# Side-chain recognition in a minibinder for the mannose-specific EIIAB component

The target was the PTS system mannose-specific EIIAB component from Clostridium, or possibly one domain of it.

Target sequence: MTTNVIIVGHGNYGTGIESSIKLLAGQTEGVEFIDFLEEDTDVTLKDKISKAIANGETAKTLFVCDLLGGTPFKVCVEISYEKENMEVVAGCNIGAILETILLKDTMEIGELADNIVKGTKDTAVRFLKVKPAEAAGNDDLSFEDGI

Starting minibinder sequence: MKTLEEKEREAEEFKKELMREFLKQGLSREDAEEAIAEQFAKSPYPPREQYKALKIVYLSRGIARSQRKLAERLENGENQ

Co-folded model of the target and the binder:
């Protein structure tokens, strides 16, 4: 069963994510990339999104939006209203989006939505500058505590 | 159509490749094993054509997991 993934956001968010996904994974199926541009309104955006949903409104669909509460998000929430086959997420990073695109047909839509959010939270990190000795534990802490 | 045995063999080969890459990045064997187990729980038999892209995301996610665990140890040590 093929799940739609609709990636939509302000400016060239959609086509920008598309550029990265194609570089990292090549051609994708069941994935659409939509830009909310300066000339767009909520009405024109809704039309773009509705046309991108493969197999109509009964197909499983995950909407991936750039910003919680932005127009793309609000339009996707409106389209998904009371539809158990549709889920909306926002604020996800590129690694979680790529994983989701690759795994989209292996999960139920709610599980897929939970997974992309968890993947984003798990991989949004600040690099930690430590020496290997400080990372190793007991005698490897800082000069006073080993790490 | 691949048999279950063929799918299992391919997945084991992919896990070995991931293990090698994790160890090269400095993960302990235990951390690498846990990351691989978590990843394959989601998709036990990924199709071979996904391996290049999955390797990228799985390595990134496993490294992030290890860094998070390290940060927790350092935070706990700093508070003691």
């Amino acid at each position: 069963m093929t799940t739609n993934v609709i990636i939509v956001g302000h400016g060239n968010y959609g086509t920008g994510i598309e550029s990265s996904i194609k570089l990292l994974a090549g051609q994708t199926e069941g994935v659409e990339f939509i830009d909310f541009l300066e000339e767009d309104t909520d009405v024109t955006l809704k039309d773009k999104i509705s046309k991108a949903i493969a197999n109509g409104e009964t197909a499983k669909t995950l909407f991936v939006c750039d910003l919680l509460g932005g127009t793309p998000f609000k339009v996707c929430v409106e389209i998904s209203y009371e539809k158990e086959n549709m889920e909306v997420v926002a604020g996800c990073n590129i690694g979680a989006i790529l994983e989701t695109i690759l795994l989209k047909d292996t999960m139920e839509i709610g599980e897929l939505a939970d997974n992309i959010v968890k993947g984003t939270k798990d991989t949004a990190v600040r690099f930690l500058k430590v020496k290997p000795a400080e990372a190793a534990g007991n005698d490897d802490l800082s000069f006073e505590d080993g790490i | 159509m691949k048999t279950l045995e063929e799918k299992e063999r391919e997945a084991e080969e992919f896990k070995k490749e991931l293990m090698r890459e994790f160890l090269k990045q400095g993960l302990s064997r235990e951390d690498a094993e846990e990351a691989i187990a978590e990843q394959f729980a989601k998709s036990p038999y990924p199709p071979r054509e996904q391996y290049k892209a999955l390797k990228i995301v799985y390595l990134s996610r496993g490294i992030a997991r290890s860094q998070r665990k390290l940060a927790e140890r350092l935070e706990n040590g700093e508070n003691q």

Every structure and every effect on binding reported here came from computation rather than experiment.

## Helix 3 and the target's leucines

The first design, with lysine in place of binder Arg48 and phenylalanine in place of Leu54, was predicted to outperform the starting sequence in binding. Both sites lay on helix 3, and position 48 made no steady target contact with either side chain. Leu54 had rested against target Leu102, whereas the larger aromatic ring reached Leu103 as well. Binder Gln67 also gained a hydrogen bond to the backbone of target Leu128, while Gln50 lost one to the backbone of Leu102. Broader hydrophobic coverage was a plausible explanation, although the substitutions were never separated. Both were carried forward as the baseline, the best design so far.

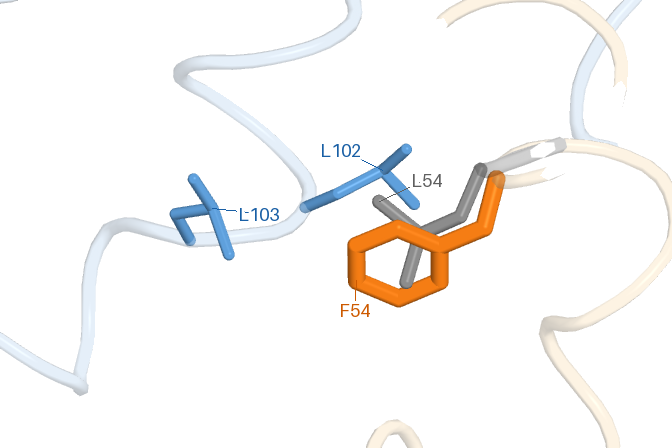
Phenylalanine in place of binder Leu54 beside target Leu102 and Leu103, with the old side chain gray, the new one orange and target residues blue. In every panel, a dashed line is a polar contact in that particular model; the text follows the consensus of the predictions, so the two can differ.

The predicted outcome of arginine in place of binder Lys69 was no real change in binding. Neither side chain at this helix 3 position engaged the target steadily, so the exchange preserved a positive charge that had no evident partner. The baseline stood.

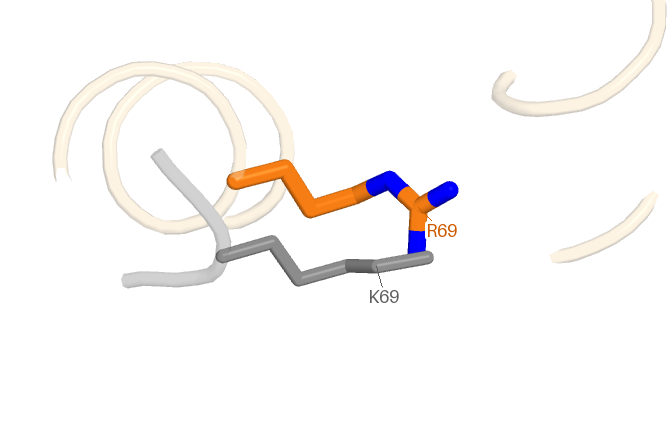
Arginine in place of binder Lys69, with no target residue near enough to be drawn.

Against the baseline, a design with glutamine in place of binder Tyr51 and tyrosine in place of Val57 was predicted to bind far worse. Tyr51 had made no lasting contact with the target, while Val57 had lain against target Leu98 and Glu99. The altered binder could not be placed reliably on the target, which left no new contacts to interpret and no way to divide responsibility between these helix 3 substitutions. The pair was dropped.

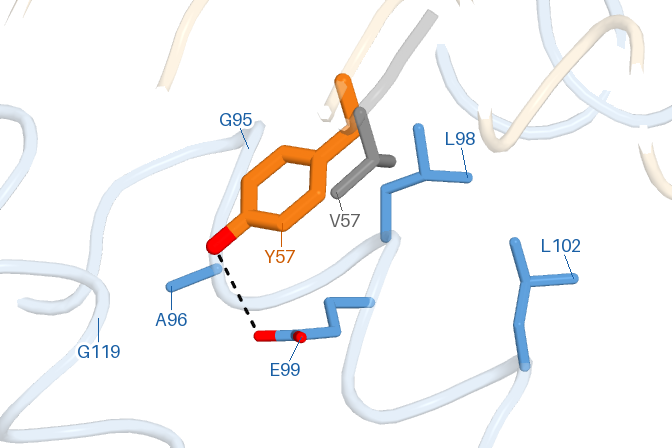
Tyrosine in place of binder Val57, with target Gly95, Ala96, Leu98, Glu99, Leu102 and Gly119.

## The Leu128 loop and the acidic residues

The computed effect of tyrosine in place of binder Ala71 was neutral. Near the far end of helix 3, alanine had only grazed target Leu128, and the ring now packed against it. Binder Ile56 and Ile63 also met target Ile147 and Phe143, respectively, but Gln67 lost both its contact with target Phe127 and its hydrogen bond to the Leu128 backbone. Gains and losses may have cancelled, and Ala71 was retained.

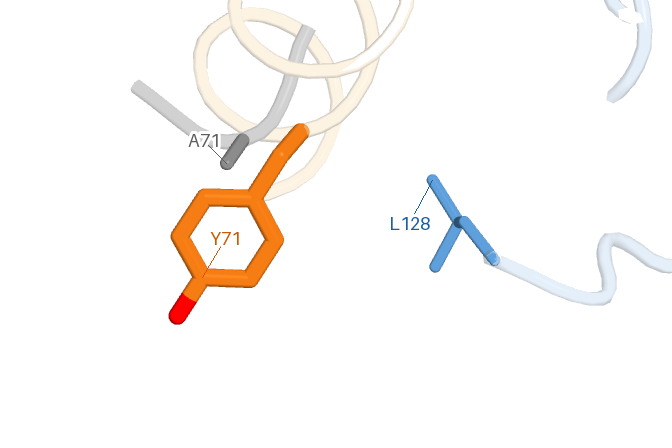
Tyrosine in place of binder Ala71, next to target Leu128.

With aspartate in place of binder Ala53 and lysine in place of Arg61, binding was expected to weaken sharply. Ala53 had fitted against target Ala25 and Leu102, a nonpolar setting ill suited to a carboxylate. Arg61, two helical turns along, had formed salt bridges with target Glu99 and Asp122, an arrangement that lysine's compact amino group might reproduce less readily than a broad guanidinium. Either substitution could have done the harm, but no dependable bound arrangement emerged to distinguish them, and neither was kept.

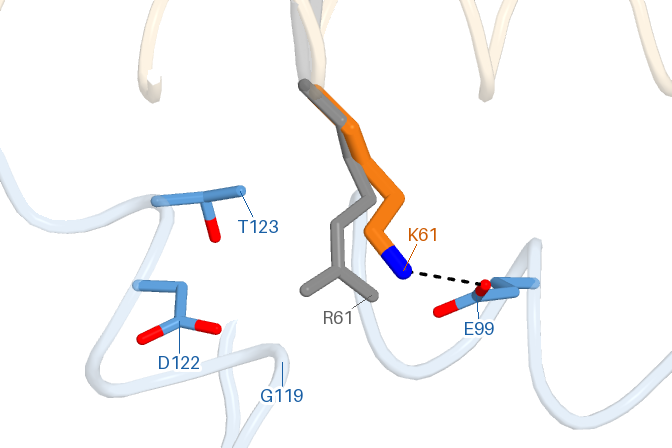
Lysine in place of binder Arg61, with target Glu99, Gly119, Asp122 and Thr123.

The design with valine in place of binder Ala71 paralleled the baseline in predicted binding. Valine sat more firmly against target Leu128 than alanine had. Binder Gln67 shifted its hydrogen bond from the backbone of target Leu128 to that of Arg126, and its packing from Phe127 to Leu128. The loop apparently offered alternative contacts of similar worth, and the baseline was unchanged.

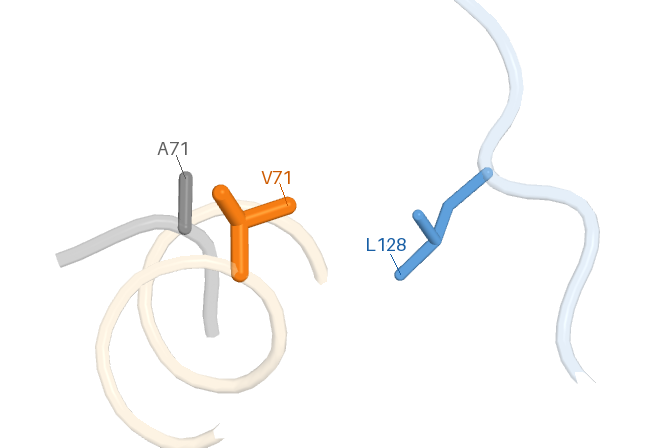
Valine in place of binder Ala71, next to target Leu128.

Lysine in place of binder Arg68 brought no real change in modelled binding. The arginine, on helix 3, had leaned on target Asp122 and donated a hydrogen bond to its backbone. Lysine bonded to the backbone of target Lys121 instead, while lying against Asp122 and Val125. Either long, flexible donor seemed able to find a carbonyl here, and Arg68 stayed.

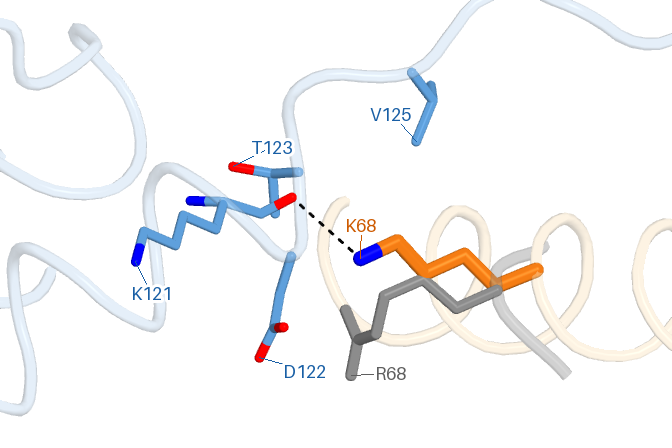
Lysine in place of binder Arg68, with target Lys121, Asp122, Thr123 and Val125.

Relative to the baseline, the design with leucine in place of binder Ala71 was predicted to bind about equally well. Despite its size, leucine merely brushed target Leu128, as alanine had. Binder Gln67 again moved its hydrogen bond to the backbone of target Arg126 and packed against Leu128. The added hydrophobic bulk evidently found little surface to cover and was not adopted.

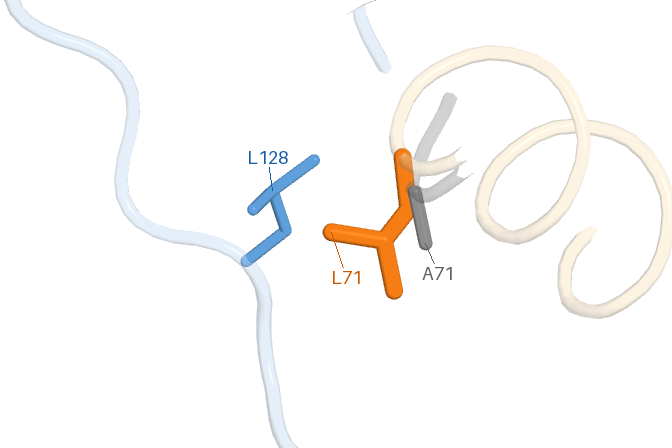
Leucine in place of binder Ala71, next to target Leu128.

## Positions along helices 2 and 3

The predicted effect of valine in place of binder Gln50 was strongly negative. Both side chains packed against target Leu102, and the glutamine's hydrogen bond had already disappeared in the baseline, so the contacts did not explain the loss. Valine's β-branching, which generally suits helices poorly, might have disturbed this early part of helix 3, but that remained conjecture. Gln50 was retained.

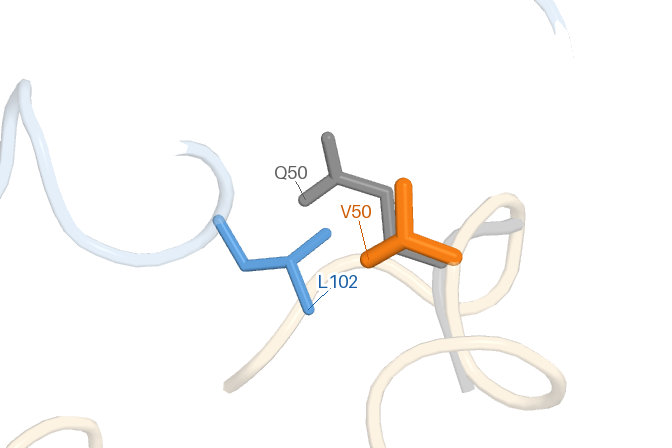
Valine in place of binder Gln50, beside target Leu102.

With histidine in place of binder Arg68 and isoleucine in place of Ala71, binding was expected to persist essentially unchanged. Histidine preserved the hydrogen bond to the backbone of target Asp122 but not the packing against that residue, and isoleucine, like alanine, scarcely reached target Leu128. Binder Gln67 left target Phe127, gaining contact with Leu128 and a hydrogen bond to the Arg126 backbone. This stretch of helix again appeared tolerant, and the baseline stood.

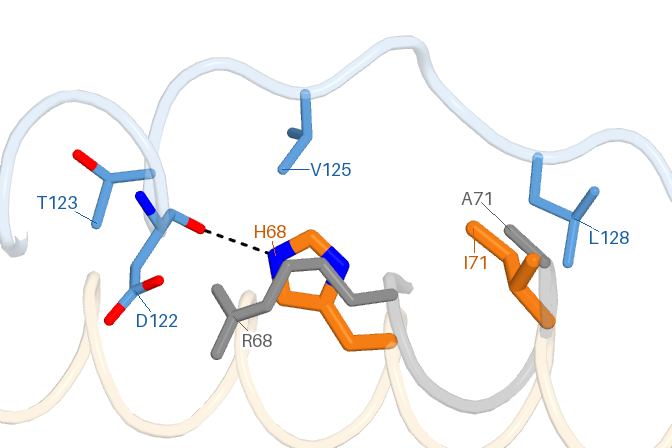
Histidine in place of binder Arg68 and isoleucine in place of Ala71, with target Asp122, Thr123, Val125 and Leu128.

The design with leucine in place of binder Gln39 surpassed the baseline in predicted binding. Neither residue at this helix 2 position held a steady target contact, but other side chains adjusted. Binder Lys42 gained packing against target Met107, and binder Tyr58 packed against target Glu99 and hydrogen-bonded to it, while Arg61 ceased packing against that glutamate. The benefit was presumably indirect, perhaps arising from the way the binder's helices settled together. This design became the baseline.

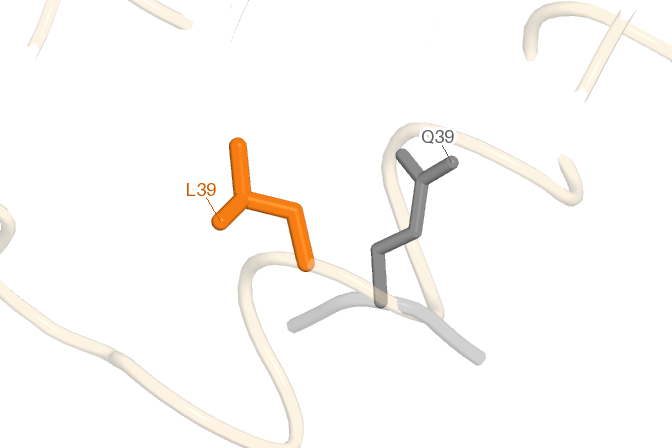
Leucine in place of binder Gln39, with no target residue near enough to be drawn.

The outcome of proline in place of binder Ala53, together with lysine in place of Ala71, was a predicted loss of binding. Proline kept alanine's contacts with target Ala25 and Leu102 but lost Leu98, while lysine packed against target Leu128, which alanine had only skimmed. Binder Lys42 drew away from target Leu103 and Met107, and Tyr58 lost its hydrogen bond to target Glu99. Proline, which lacks the amide hydrogen of a regular helix, was the likelier cause given the tolerance of position 71, though it was not tested alone. Both were discarded.

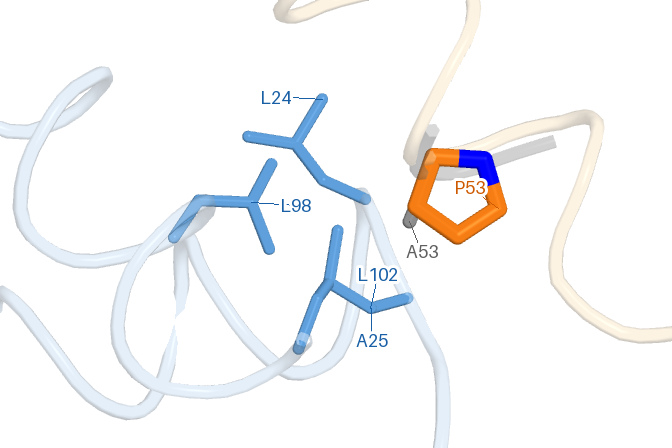
Proline in place of binder Ala53, with target Leu24, Ala25, Leu98 and Leu102.

## Around Glu99 and Phe127

Compared with the baseline, the design with aspartate in place of binder Tyr58 was predicted to bind worse. From helix 3, tyrosine had offered target Glu99 both a packing surface and a hydrogen bond. The short aspartate made no steady contact, and binder Arg61 also lost its salt bridge to target Asp122. Replacing a hydrogen-bond donor with a negative charge near a glutamate probably accounted for the decline, and Tyr58 stayed.

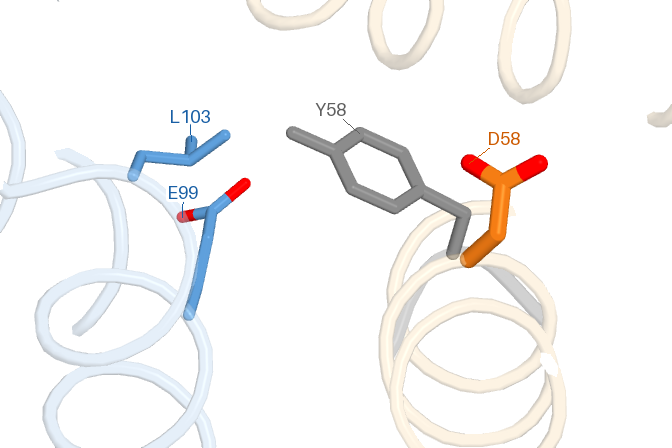
Aspartate in place of binder Tyr58, with target Glu99 and Leu103.

The modelled effect of glutamine in place of binder Arg61, combined with arginine in place of Gln67, was negative. At position 61, the salt bridges to target Glu99 and Asp122 gave way to a hydrogen bond with Glu99. At position 67, arginine still lay against target Phe127 but lacked the hydrogen bond to the Leu128 backbone. Lost charge pairing was a reasonable suspect, although the individual costs could not be separated. The baseline was kept.

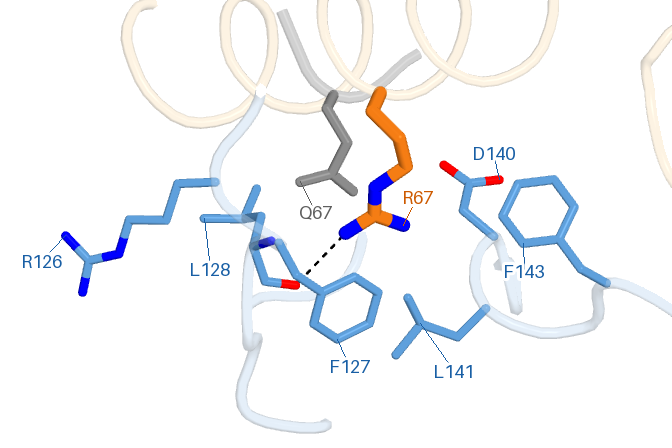
Arginine in place of binder Gln67, with target Arg126, Phe127, Leu128, Asp140, Leu141 and Phe143.

With glutamine in place of binder Leu59, predicted binding remained about the same. The leucine, on helix 3, had touched Ile147, the last residue of the target sequence, and glutamine found no steady partner. The salt bridge between binder Arg61 and target Asp122 disappeared too. Neither interaction therefore seemed indispensable in this setting, and the baseline retained Leu59.

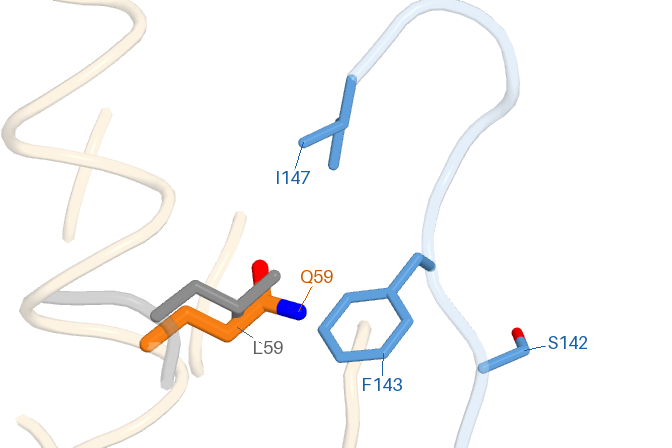
Glutamine in place of binder Leu59, with target Ser142, Phe143 and Ile147.

The design with tyrosine in place of binder Val57 was predicted to outperform the baseline. Valine had contacted target Leu98 and Glu99, whereas the ring lay against Gly95, Ala96 and Glu99, where small target residues plausibly left room for an aromatic face. The binder shifted, and its Lys52 gained a hydrogen bond to the backbone of target Leu23. The gain came even though binder Arg61 lost its salt bridge to target Glu99 and approached the like-charged Lys118.

This design became the baseline. The same tyrosine had fared very poorly alongside glutamine at position 51, which suggested that losing Tyr51 had been the problem, although that earlier design also lacked Leu39.

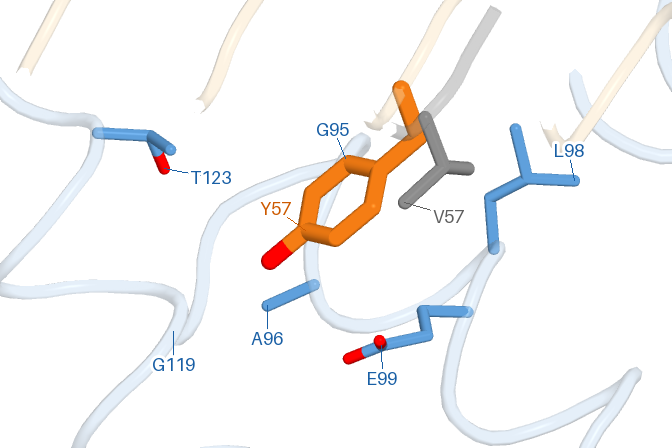
Tyrosine in place of binder Val57, with target Gly95, Ala96, Leu98, Glu99, Gly119 and Thr123.

Glutamate in place of binder Gln67 resulted in a predicted loss of binding. It maintained the hydrogen bond to the backbone of target Leu128 but no longer packed against Phe127. Earlier designs had given up that packing without penalty, so the new charge, which is costly to strip of water at an interface, was perhaps more important. Gln67 was retained.

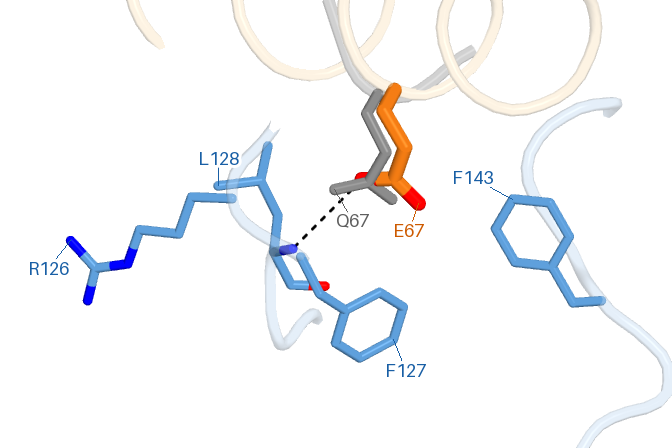
Glutamate in place of binder Gln67, with target Arg126, Phe127, Leu128 and Phe143.

## The Met107 and Leu128 loops

Against the baseline, a design with serine in place of binder Lys42 and glutamate in place of Leu70 was predicted to bind far worse. From helix 2, lysine had formed a salt bridge with target Glu99, hydrogen-bonded to Asn115 and packed against Leu103 and Met107; serine reached only Leu103. On helix 3, leucine had covered target Leu128 and Val130, whereas glutamate met only Leu128, setting a charge beside a nonpolar side chain.

Binder Tyr57 gained a hydrogen bond to target Glu99, but Tyr58 stopped packing against that residue and Gln67 left target Phe127. Either substitution could have driven the loss, and both were dropped.

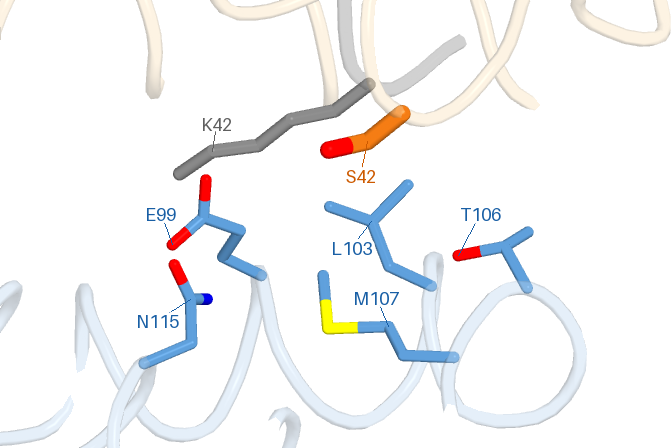
Serine in place of binder Lys42, with target Glu99, Leu103, Thr106, Met107 and Asn115.

The computed effect of glycine in place of binder Ala71 was neutral. Contact with target Leu128 remained marginal, while the binder shifted and brought its Ile56 and Leu59 against target Ile147. Removing the methyl group seemed to matter as little as enlarging it had, and the baseline stood.

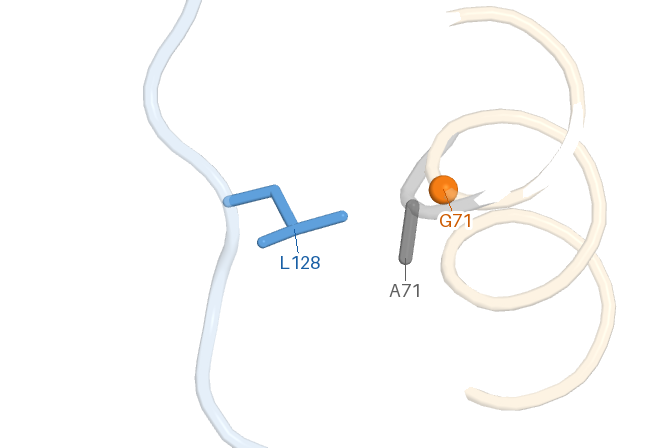
Glycine in place of binder Ala71, next to target Leu128.

## The interface as a whole

The best design overall carried leucine in place of Gln39, lysine in place of Arg48, phenylalanine in place of Leu54 and tyrosine in place of Val57. It was predicted to bind far better than the starting minibinder, through a confidently modelled interface.

Final sequence: MKTLEEKEREAEEFKKELMREFLKQGLSREDAEEAIAELFAKSPYPPKEQYKAFKIYYLSRGIARSQRKLAERLENGENQ

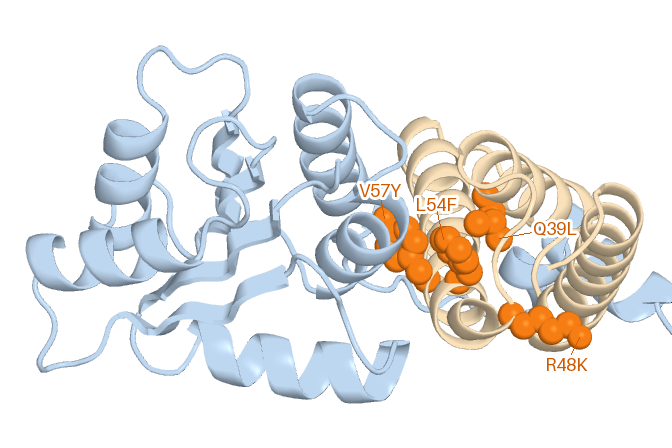
The final complex, with the target pale blue, the binder pale orange and side chains that differ from the start as orange spheres.

The predictions favored a binder that covered the target's helical surface from Gly95 to Leu103 with closely fitted side chains. These were a small alanine at binder position 53, phenylalanine at 54 against target Leu102 and Leu103, and tyrosine at 57 over target Gly95 and Ala96. Around target Glu99 and Asp122, they favored hydrogen-bond donors and positive charge, supplied by binder Lys42, Tyr58 and Arg61. At the target's Phe127–Val130 loop, the preferred designs kept a neutral glutamine at binder position 67 and a hydrophobic leucine at 70. Binder Gln50 and Leu39 were also favored, for less evident reasons, while positions 59, 68, 69 and 71 tolerated change without offering a gain.

The predictions argued against valine at binder position 50 and acidic residues at 58 or 67. On the weaker evidence of paired substitutions, they also discouraged aspartate or proline at 53, glutamate at 70, and the replacement of Lys42, Tyr51 or Arg61.